Designing a nanobody against a zinc ribbon domain-containing protein

The target is a zinc ribbon domain-containing protein from Actinomycetes, possibly a single domain of it: MTHRVYCSICGRRFHRRTKTRRHVSYKFWWCETATRGKGNPCHAPQVRETELRRAITCVLDLGEWENDAVLEQVRTITISPNRQAVVTLEDGRVHTITLGEEN

The starting nanobody, numbered sequentially along its chain, is: QVQLVESGGGLVQAGDSLRLSCAASGRTSDFYYDGWFRQALGKEREFVAVILSFNGHTYYTDSVKGRFTISRDNAKNTVYLQMNSLKPEDTAVYYCAREDVTGVHNYRAANDYAYWGQGTQVTVSS

The two are predicted to dock like this:
Amino acid sequence: MTHRVYCSICGRRFHRRTKTRRHVSYKFWWCETATRGKGNPCHAPQVRETELRRAITCVLDLGEWENDAVLEQVRTITISPNRQAVVTLEDGRVHTITLGEEN
Amino acid sequence: QVQLVESGGGLVQAGDSLRLSCAASGRTSDFYYDGWFRQALGKEREFVAVILSFNGHTYYTDSVKGRFTISRDNAKNTVYLQMNSLKPEDTAVYYCAREDVTGVHNYRAANDYAYWGQGTQVTVSS
Repeated sequence: MTHRVYCSICGRRFHRRTKTRRHVSYKFWWCETATRGKGNPCHAPQVRETELRRAITCVLDLGEWENDAVLEQVRTITISPNRQAVVTLEDGRVHTITLGEEN
Repeated sequence: QVQLVESGGGLVQAGDSLRLSCAASGRTSDFYYDGWFRQALGKEREFVAVILSFNGHTYYTDSVKGRFTISRDNAKNTVYLQMNSLKPEDTAVYYCAREDVTGVHNYRAANDYAYWGQGTQVTVSS
């Protein structure tokens, strides 16, 4: 999914990052601009990798994450501040989906 | 509601360039896409190019890749189609269209676009 996750506000990509809390590590995605900035920062939400995968799996109507199927079908996912996402597929489909909250 | 007006069509020779414009007016949502379609005499309306408002990305039908470029001037609310290396096969009425993204849509499918211009004729002679 590298280079396929984008921010609807600034148009820049999300980066995959690791967060460790109470000795538990998890992967999340966050807008490049939100991680850099003072002044006028991007207010894009952080998205857990598990939630990103659930959303894409749902759009593709897969039983589980299948890396080759995802890379073959998904062009981009674009994330907005209200946790809405737009998935753009290689065949031209554009699918809106809600991302779950971060816990 | 959105109104779309195309301009820039005409008669040109094979190998020439032409730039089409699509001026949009009226209310626009945050998530939409603008497309160009064309219809040759006796044929169905076919997808040419699209630009997505929410990430700026562009996509093209295979027969125009490398020759046509879609772009958008947000200040003018105008979408352009730069057509280079024109061929007689590019002869058609060109339509711009816009669709608001509110669920599941396909930007290649003309039936999924709610707003259309009246079209502009492009004729490429050999």

All structures and binding effects described here come from computational prediction, and none has been measured in a laboratory.

1. Phe54Pro replaces a ring in the binder's CDR2 loop that rests on the target's Thr78 and Val86. How does predicted binding compare with the parent sequence, meaning the best design so far? Result: It is impaired, and the swap is dropped. The variant has no reliable modelled pose. Proline is shorter and constrains the backbone, so it probably cannot cover the same surface.

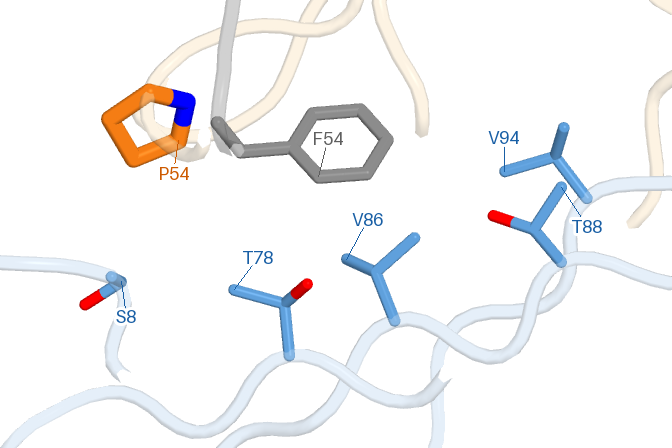
Phe54Pro near the target's Thr78 and Val86, with the old side chain gray, the new one orange and target residues blue. The close-ups each come from a single predicted structure, whose polar contacts are dashed; only those that persist from model to model count as bonds in the text.

2. The binder's Tyr107, in CDR3, lies against the target's Gly92 and shares a backbone hydrogen bond with it. In which direction does Tyr107Phe push predicted binding? Result: Downward, so tyrosine stays. The complex becomes uncertain. Only a hydroxyl has been removed, which suggests that this group matters.

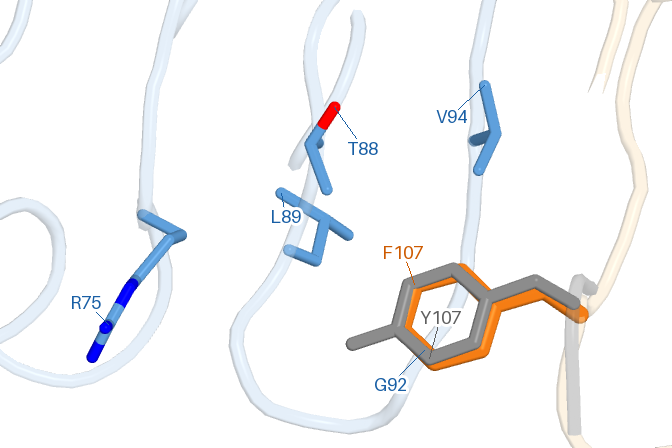
Tyr107Phe with the target's Arg75, Thr88 and Gly92.

3. Tyr107Leu puts an aliphatic side chain at the same binder position, over the target's Gly92. Is this variant predicted to bind more strongly or more weakly than the parent sequence? Result: More weakly, and it is set aside. No clear docking emerges. Leucine has neither ring nor hydroxyl, so hydrophobicity alone seems insufficient.

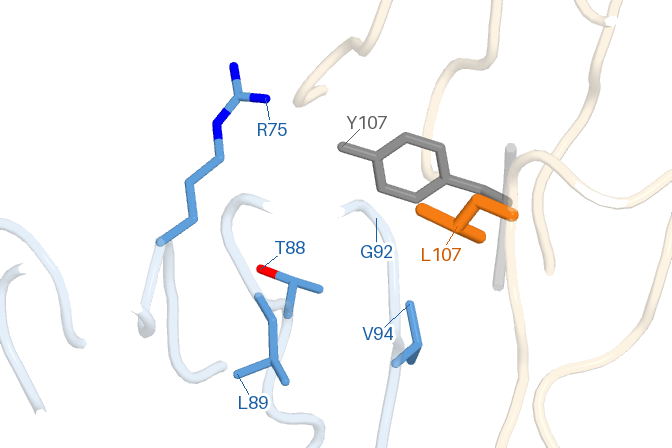
Tyr107Leu beside the target's Arg75, Gly92 and Val94.

4. Tyr59Leu/Val104Gly/Asn106Ser shrinks binder residues that touch the target's Arg75, His95 and the Gly92–Arg93 pair, respectively. Is the predicted effect on affinity enhancing, neutral or detrimental? Result: Strongly detrimental, and none of the swaps is kept. The binder's placement is unresolved. Lost packing and a floppier CDR3 are plausible causes, but no single swap can be blamed.

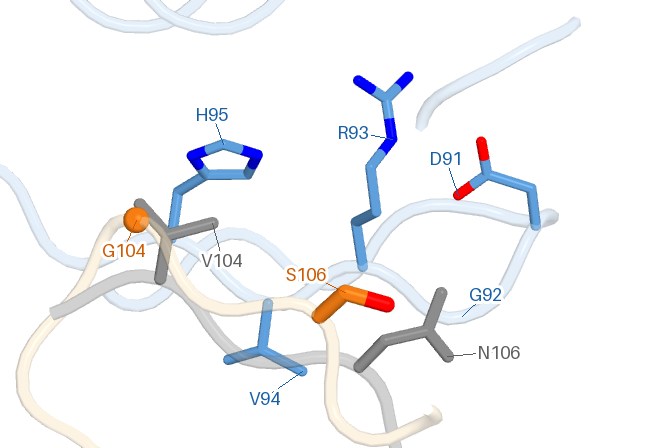
Val104Gly and Asn106Ser along the target's Asp91 to His95.

5. The binder's Asn55 hydrogen-bonds to the target's Thr78, while its Tyr59 and Tyr107 meet the target's Arg75 and Gly92. Is Asn55Asp/Tyr59Ser/Tyr107Gln neutral for predicted binding? Result: No, it is highly detrimental and is discarded. No dependable complex is predicted. Two aromatic rings disappear and aspartate cannot donate a side-chain hydrogen bond as asparagine can, and any of these losses might contribute.

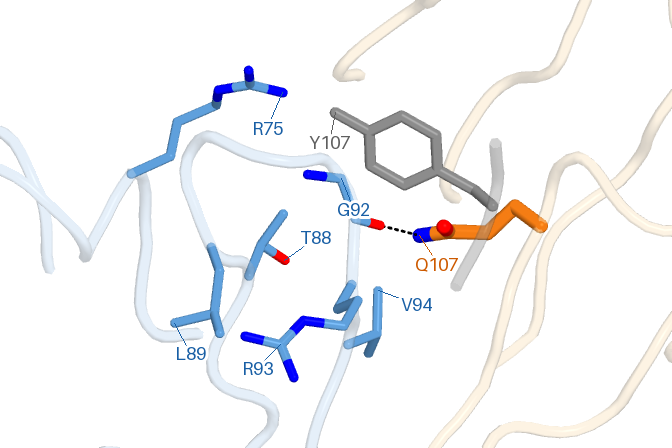
Tyr107Gln near the target's Arg75, Gly92 and Arg93.

6. Tyr107Trp enlarges the binder's ring over the target's Gly92. Does it affect modelled binding? Result: It seems to: binding weakens, and the parent sequence stands. The pose is again doubtful. With phenylalanine, leucine and tryptophan all falling short, the site appears to prefer tyrosine's particular shape and hydroxyl.

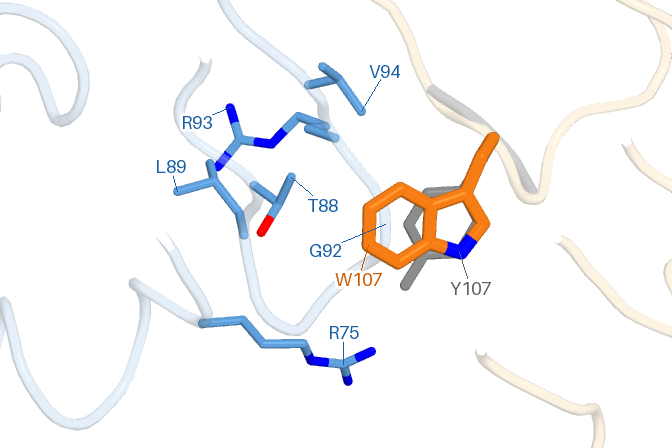
Tyr107Trp with the target's Arg75, Thr88 and Gly92.

7. The binder's Tyr33 and Val104 touch the target's Val94 and His95, and its Gly103 hydrogen-bonds through the backbone to the target's Thr96. What is the predicted outcome of Tyr33Trp/Gly103Ser/Val104Thr? Result: Impaired binding, so the variant is left behind. Its contacts cannot be read with confidence. Added bulk at 33 or 103, or polarity at 104, could disturb the fit along this target strand.

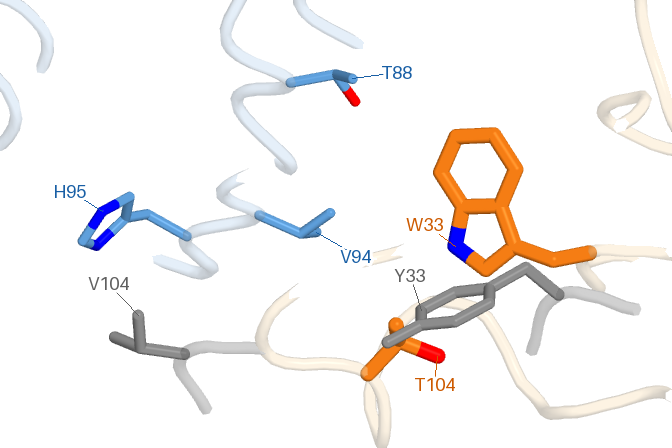
Tyr33Trp and Val104Thr near the target's Thr88, Val94 and His95.

8. The binder's Val101, in CDR3, leans on the target's Val94. Which way does Val101Pro move predicted binding? Result: Downward, and valine is retained. The prediction settles on no firm arrangement. Proline may bend the loop just before the stretch that pairs with the target's backbone.

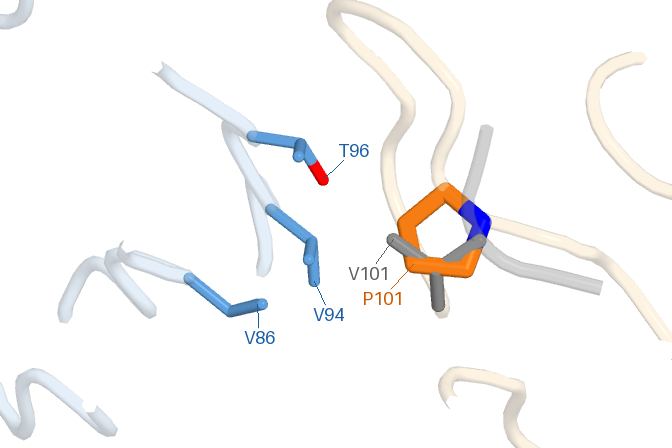
Val101Pro beside the target's Val86, Val94 and Thr96.

9. The binder's Phe31, in CDR1, sits against the target's Val86. Is the Phe31Pro variant a stronger or weaker predicted binder than the parent sequence? Result: Stronger, and it becomes the parent sequence. Pro31 still touches Val86, and the binder's Asn55 now also packs against the target's Thr78. A large ring is evidently unnecessary here, and proline may steady the loop while supplying enough nonpolar surface.

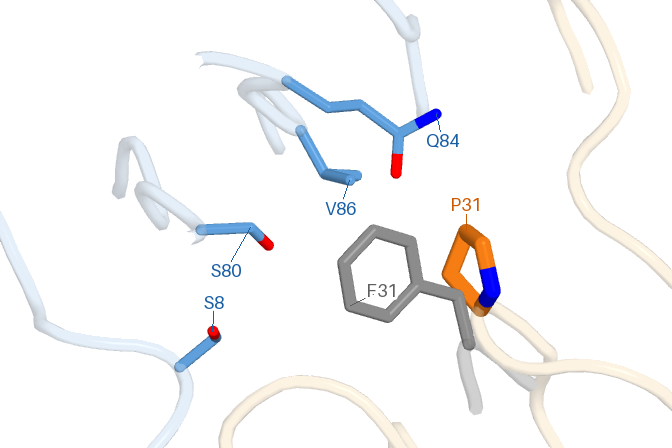
Phe31Pro with the target's Ser80, Gln84 and Val86.

10. The binder's Leu52, in CDR2, only grazes the target's Thr88. Would Leu52Ile be expected to enhance affinity, harm it or leave it alone? Result: Predicted affinity suffers badly, and the swap is rejected. No convincing pose remains. So faint a contact hardly explains this, though isoleucine's branching next to the backbone may distort the loop.

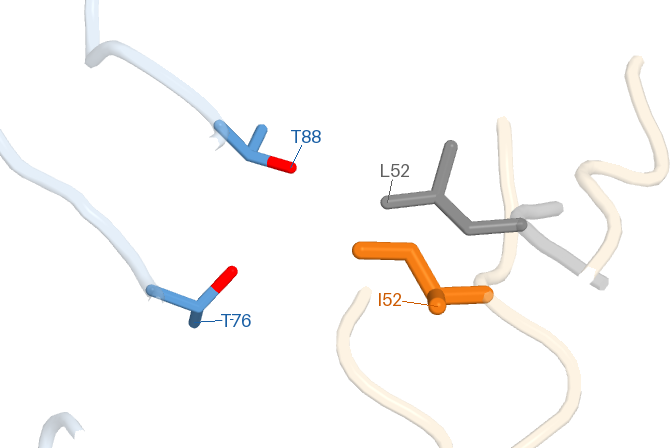
Leu52Ile near the target's Thr76 and Thr88.

11. The binder's His57, also in CDR2, lies against the target's Tyr6. Is His57Ile a neutral change for predicted binding? Result: No, it is very detrimental, and histidine stays. The binder cannot be placed reliably. A flat, polar ring probably suits this spot beside tyrosine better than a branched hydrocarbon does.

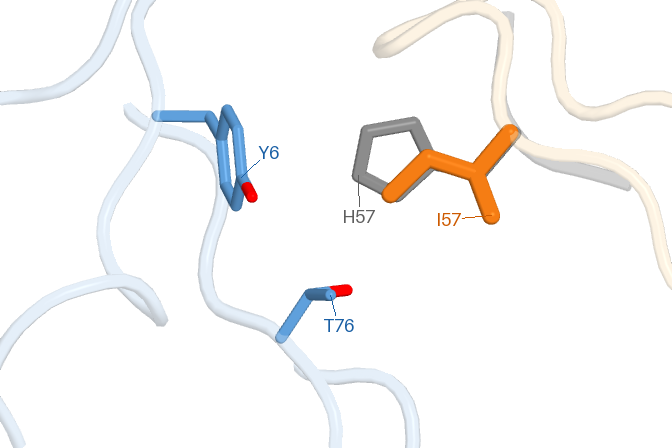
His57Ile with the target's Tyr6 and Thr76.

12. The binder's His105, in CDR3, meets the target's Val94 through a hydrogen bond between their backbones. Does His105Tyr influence predicted binding? Result: It seems to: binding weakens sharply, and the swap is not adopted. The complex is poorly defined. Tyrosine could make the same backbone bond, so its larger side chain may instead crowd the loop.

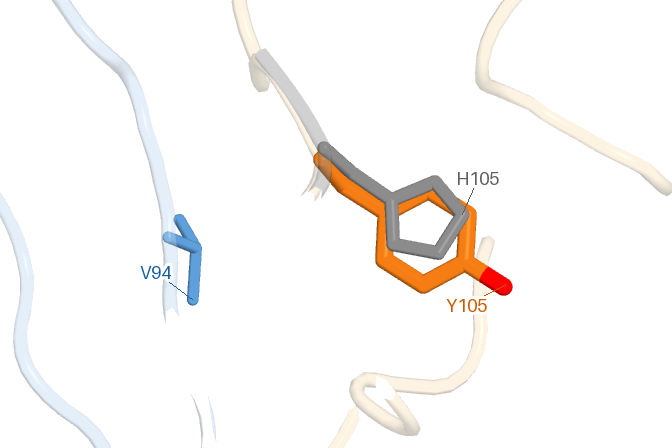
His105Tyr next to the target's Val94.

13. Asn55Gly/Tyr59Ile/Gly103Thr alters binder residues that, in order, bond to and pack against the target's Thr78, rest on its Arg75, and pair with its Thr96 backbone. How does predicted binding fare? Result: It is severely impaired, and the parent sequence is unchanged. No trustworthy pose is found. Lost side-chain contacts in CDR2 or crowding at 103 could each be responsible.

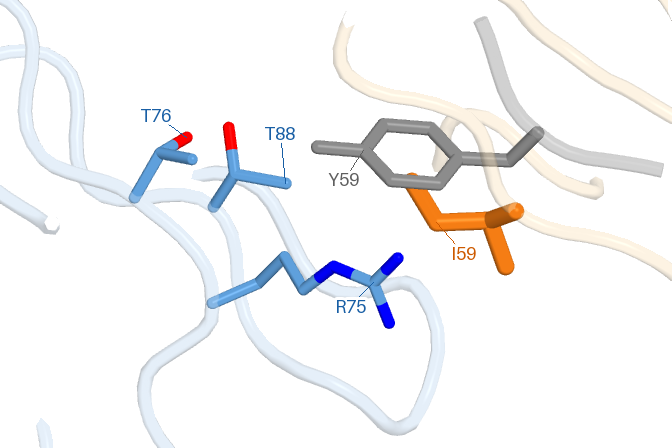
Tyr59Ile near the target's Arg75, Thr76 and Thr88.

14. In the current parent sequence, Phe54 covers the target's Thr78, Val86 and Val94. The binder's Asn106 hydrogen-bonds to the target's Asp91 backbone and touches Gly92 and Arg93, while its Tyr107 adds a hydrogen bond with the target's Arg75 to its hold on Gly92. Where does Phe54Trp/Asn106Glu/Tyr107Phe send predicted binding? Result: Steeply downward, and all three swaps are dropped. The docking is uncertain. Tyr107Phe was already unfavorable alone, perhaps because it cannot make that bond to Arg75; the effects of the other two cannot be separated.

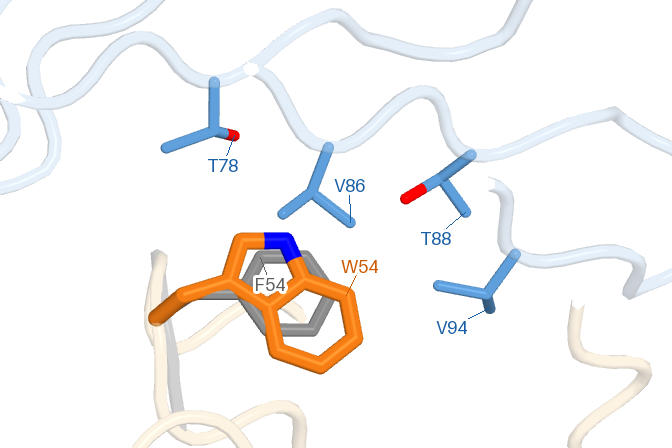
Phe54Trp, with the variant laid onto the earlier design's pose, near the target's Thr78, Val86 and Val94.

15. His57Phe offers the target's Tyr6 a nonpolar ring in place of the binder's histidine. Is the variant modelled as a stronger or weaker binder than the parent sequence? Result: Weaker, so it is not kept. Phe57 touches the target's Tyr6 and Thr76, and the binder's Asn55 gains a hydrogen bond to Thr76, but its Phe54 loses the target's Val94. That loss may outweigh the gains. Phenylalanine costs less than isoleucine did, consistent with a preference for a ring.

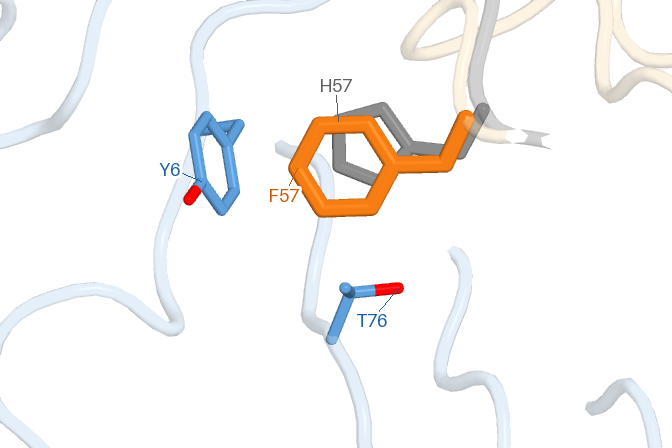
His57Phe beside the target's Tyr6 and Thr76.

16. The binder's Tyr59 rests on the target's positively charged Arg75. Is Tyr59Asp enhancing, neutral or detrimental for predicted affinity? Result: Heavily detrimental, and tyrosine remains. No credible complex forms in the model. Although its charge complements arginine, aspartate is short and probably cannot replace the broad face of a ring.

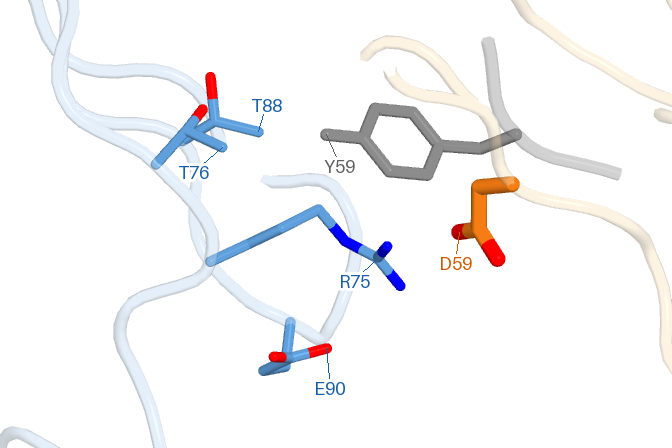
Tyr59Asp with the target's Arg75, Thr88 and Glu90.

17. The binder's Val104 lies against the target's His95. Is Val104Met neutral as far as predicted binding goes? Result: Yes, about neutral, so the parent sequence keeps valine. Met104 maintains the His95 contact, and the binder's Val101 picks up packing against the target's Thr96. The position seems to have room for a longer nonpolar side chain without rewarding it.

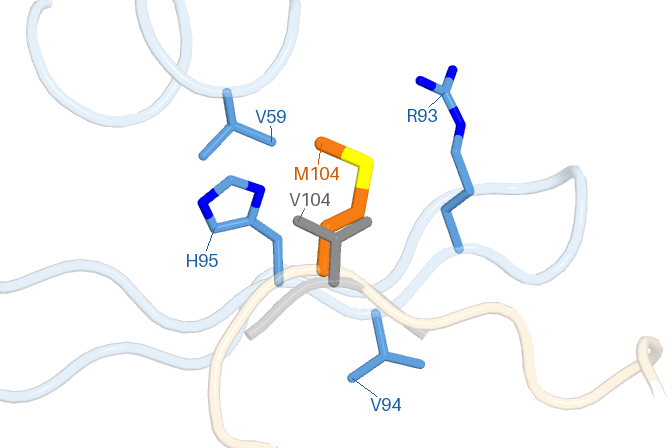
Val104Met near the target's Arg93, Val94 and His95.

18. His105Ser shortens the binder residue whose backbone pairs with the target's Val94. Does it make a difference to predicted binding? Result: It seems to: binding improves, and this variant becomes the parent sequence. Ser105 keeps the same backbone bond, so the contacts do not explain the gain. Given the poor showing of tyrosine here, a small side chain may let the loop settle more easily.

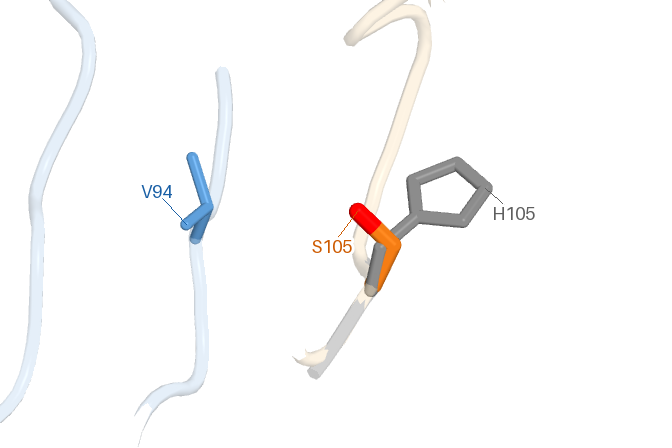
His105Ser next to the target's Val94.

19. The binder's Asp30 has no consistent contact with the target, its Leu52 just brushes the target's Thr88, and its Arg108 sits near the like-charged target Arg75. What is the predicted outcome of Asp30Ser/Leu52Phe/Arg108Leu? Result: Improved binding, and all three swaps are carried forward. Ser30 still makes no lasting contact, Phe52 packs against the target's Thr88 and Val94, and Leu108 rests on its Gly92. Fuller packing and relief of charge repulsion are both plausible reasons, though no swap was tested alone.

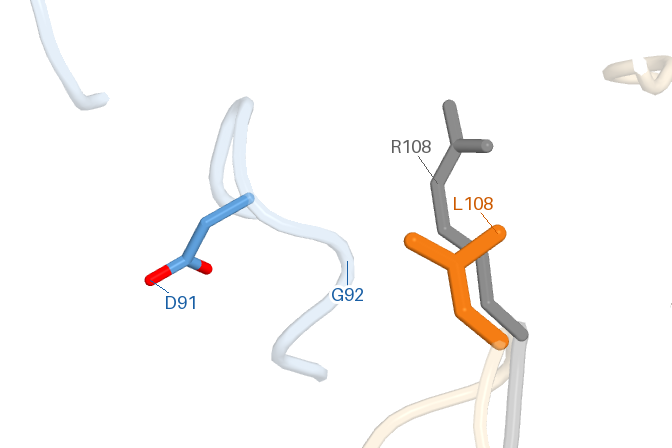
Arg108Leu beside the target's Asp91 and Gly92.

The best design overall combines Asp30Ser/Phe31Pro/Leu52Phe/His105Ser/Arg108Leu. It is predicted to bind far better than the starting nanobody, although its modelled interface is only moderately confident.

Its sequence is: QVQLVESGGGLVQAGDSLRLSCAASGRTSSPYYDGWFRQALGKEREFVAVIFSFNGHTYYTDSVKGRFTISRDNAKNTVYLQMNSLKPEDTAVYYCAREDVTGVSNYLAANDYAYWGQGTQVTVSS

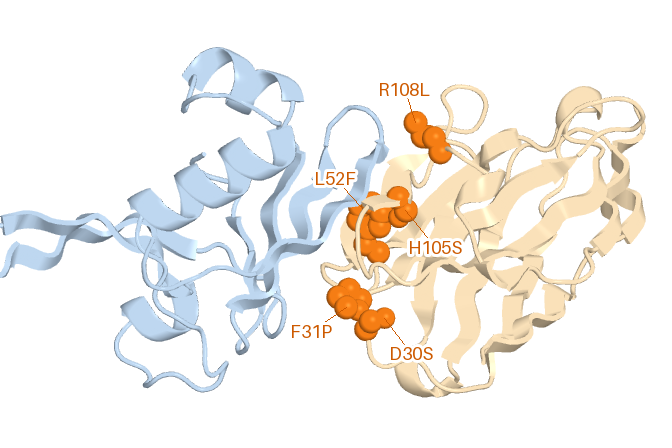
The whole final complex, with the target pale blue, the binder pale orange and side chains that differ from the start as orange spheres.

The predictions favor a binder whose CDR3 runs along the target's Gly92 to Thr96, held by backbone hydrogen bonds from binder positions 101, 103, 105 and 107. Within that loop, they favor valine at 101, valine or methionine at 104, a small serine at 105, and tyrosine at 107 to reach the target's Arg75. The binder's Gly103 and Asn106 seem worth keeping, though they were only changed alongside other residues.

On the neighboring strands, the models favor the binder's Pro31 against the target's Gln84 and Val86, and aromatic rings at binder positions 33, 52 and 54 around the target's Val94. The binder's Asn55, His57 and Tyr59 complete the interface at the target's Thr78, Tyr6 and Arg75. Support for Phe52 and for an uncharged Leu108 comes from one combined variant.

The predictions argue against proline at binder positions 54 and 101, isoleucine at 52 and 57, phenylalanine at 57, aspartate at 59, tyrosine at 105, and every replacement tried for Tyr107.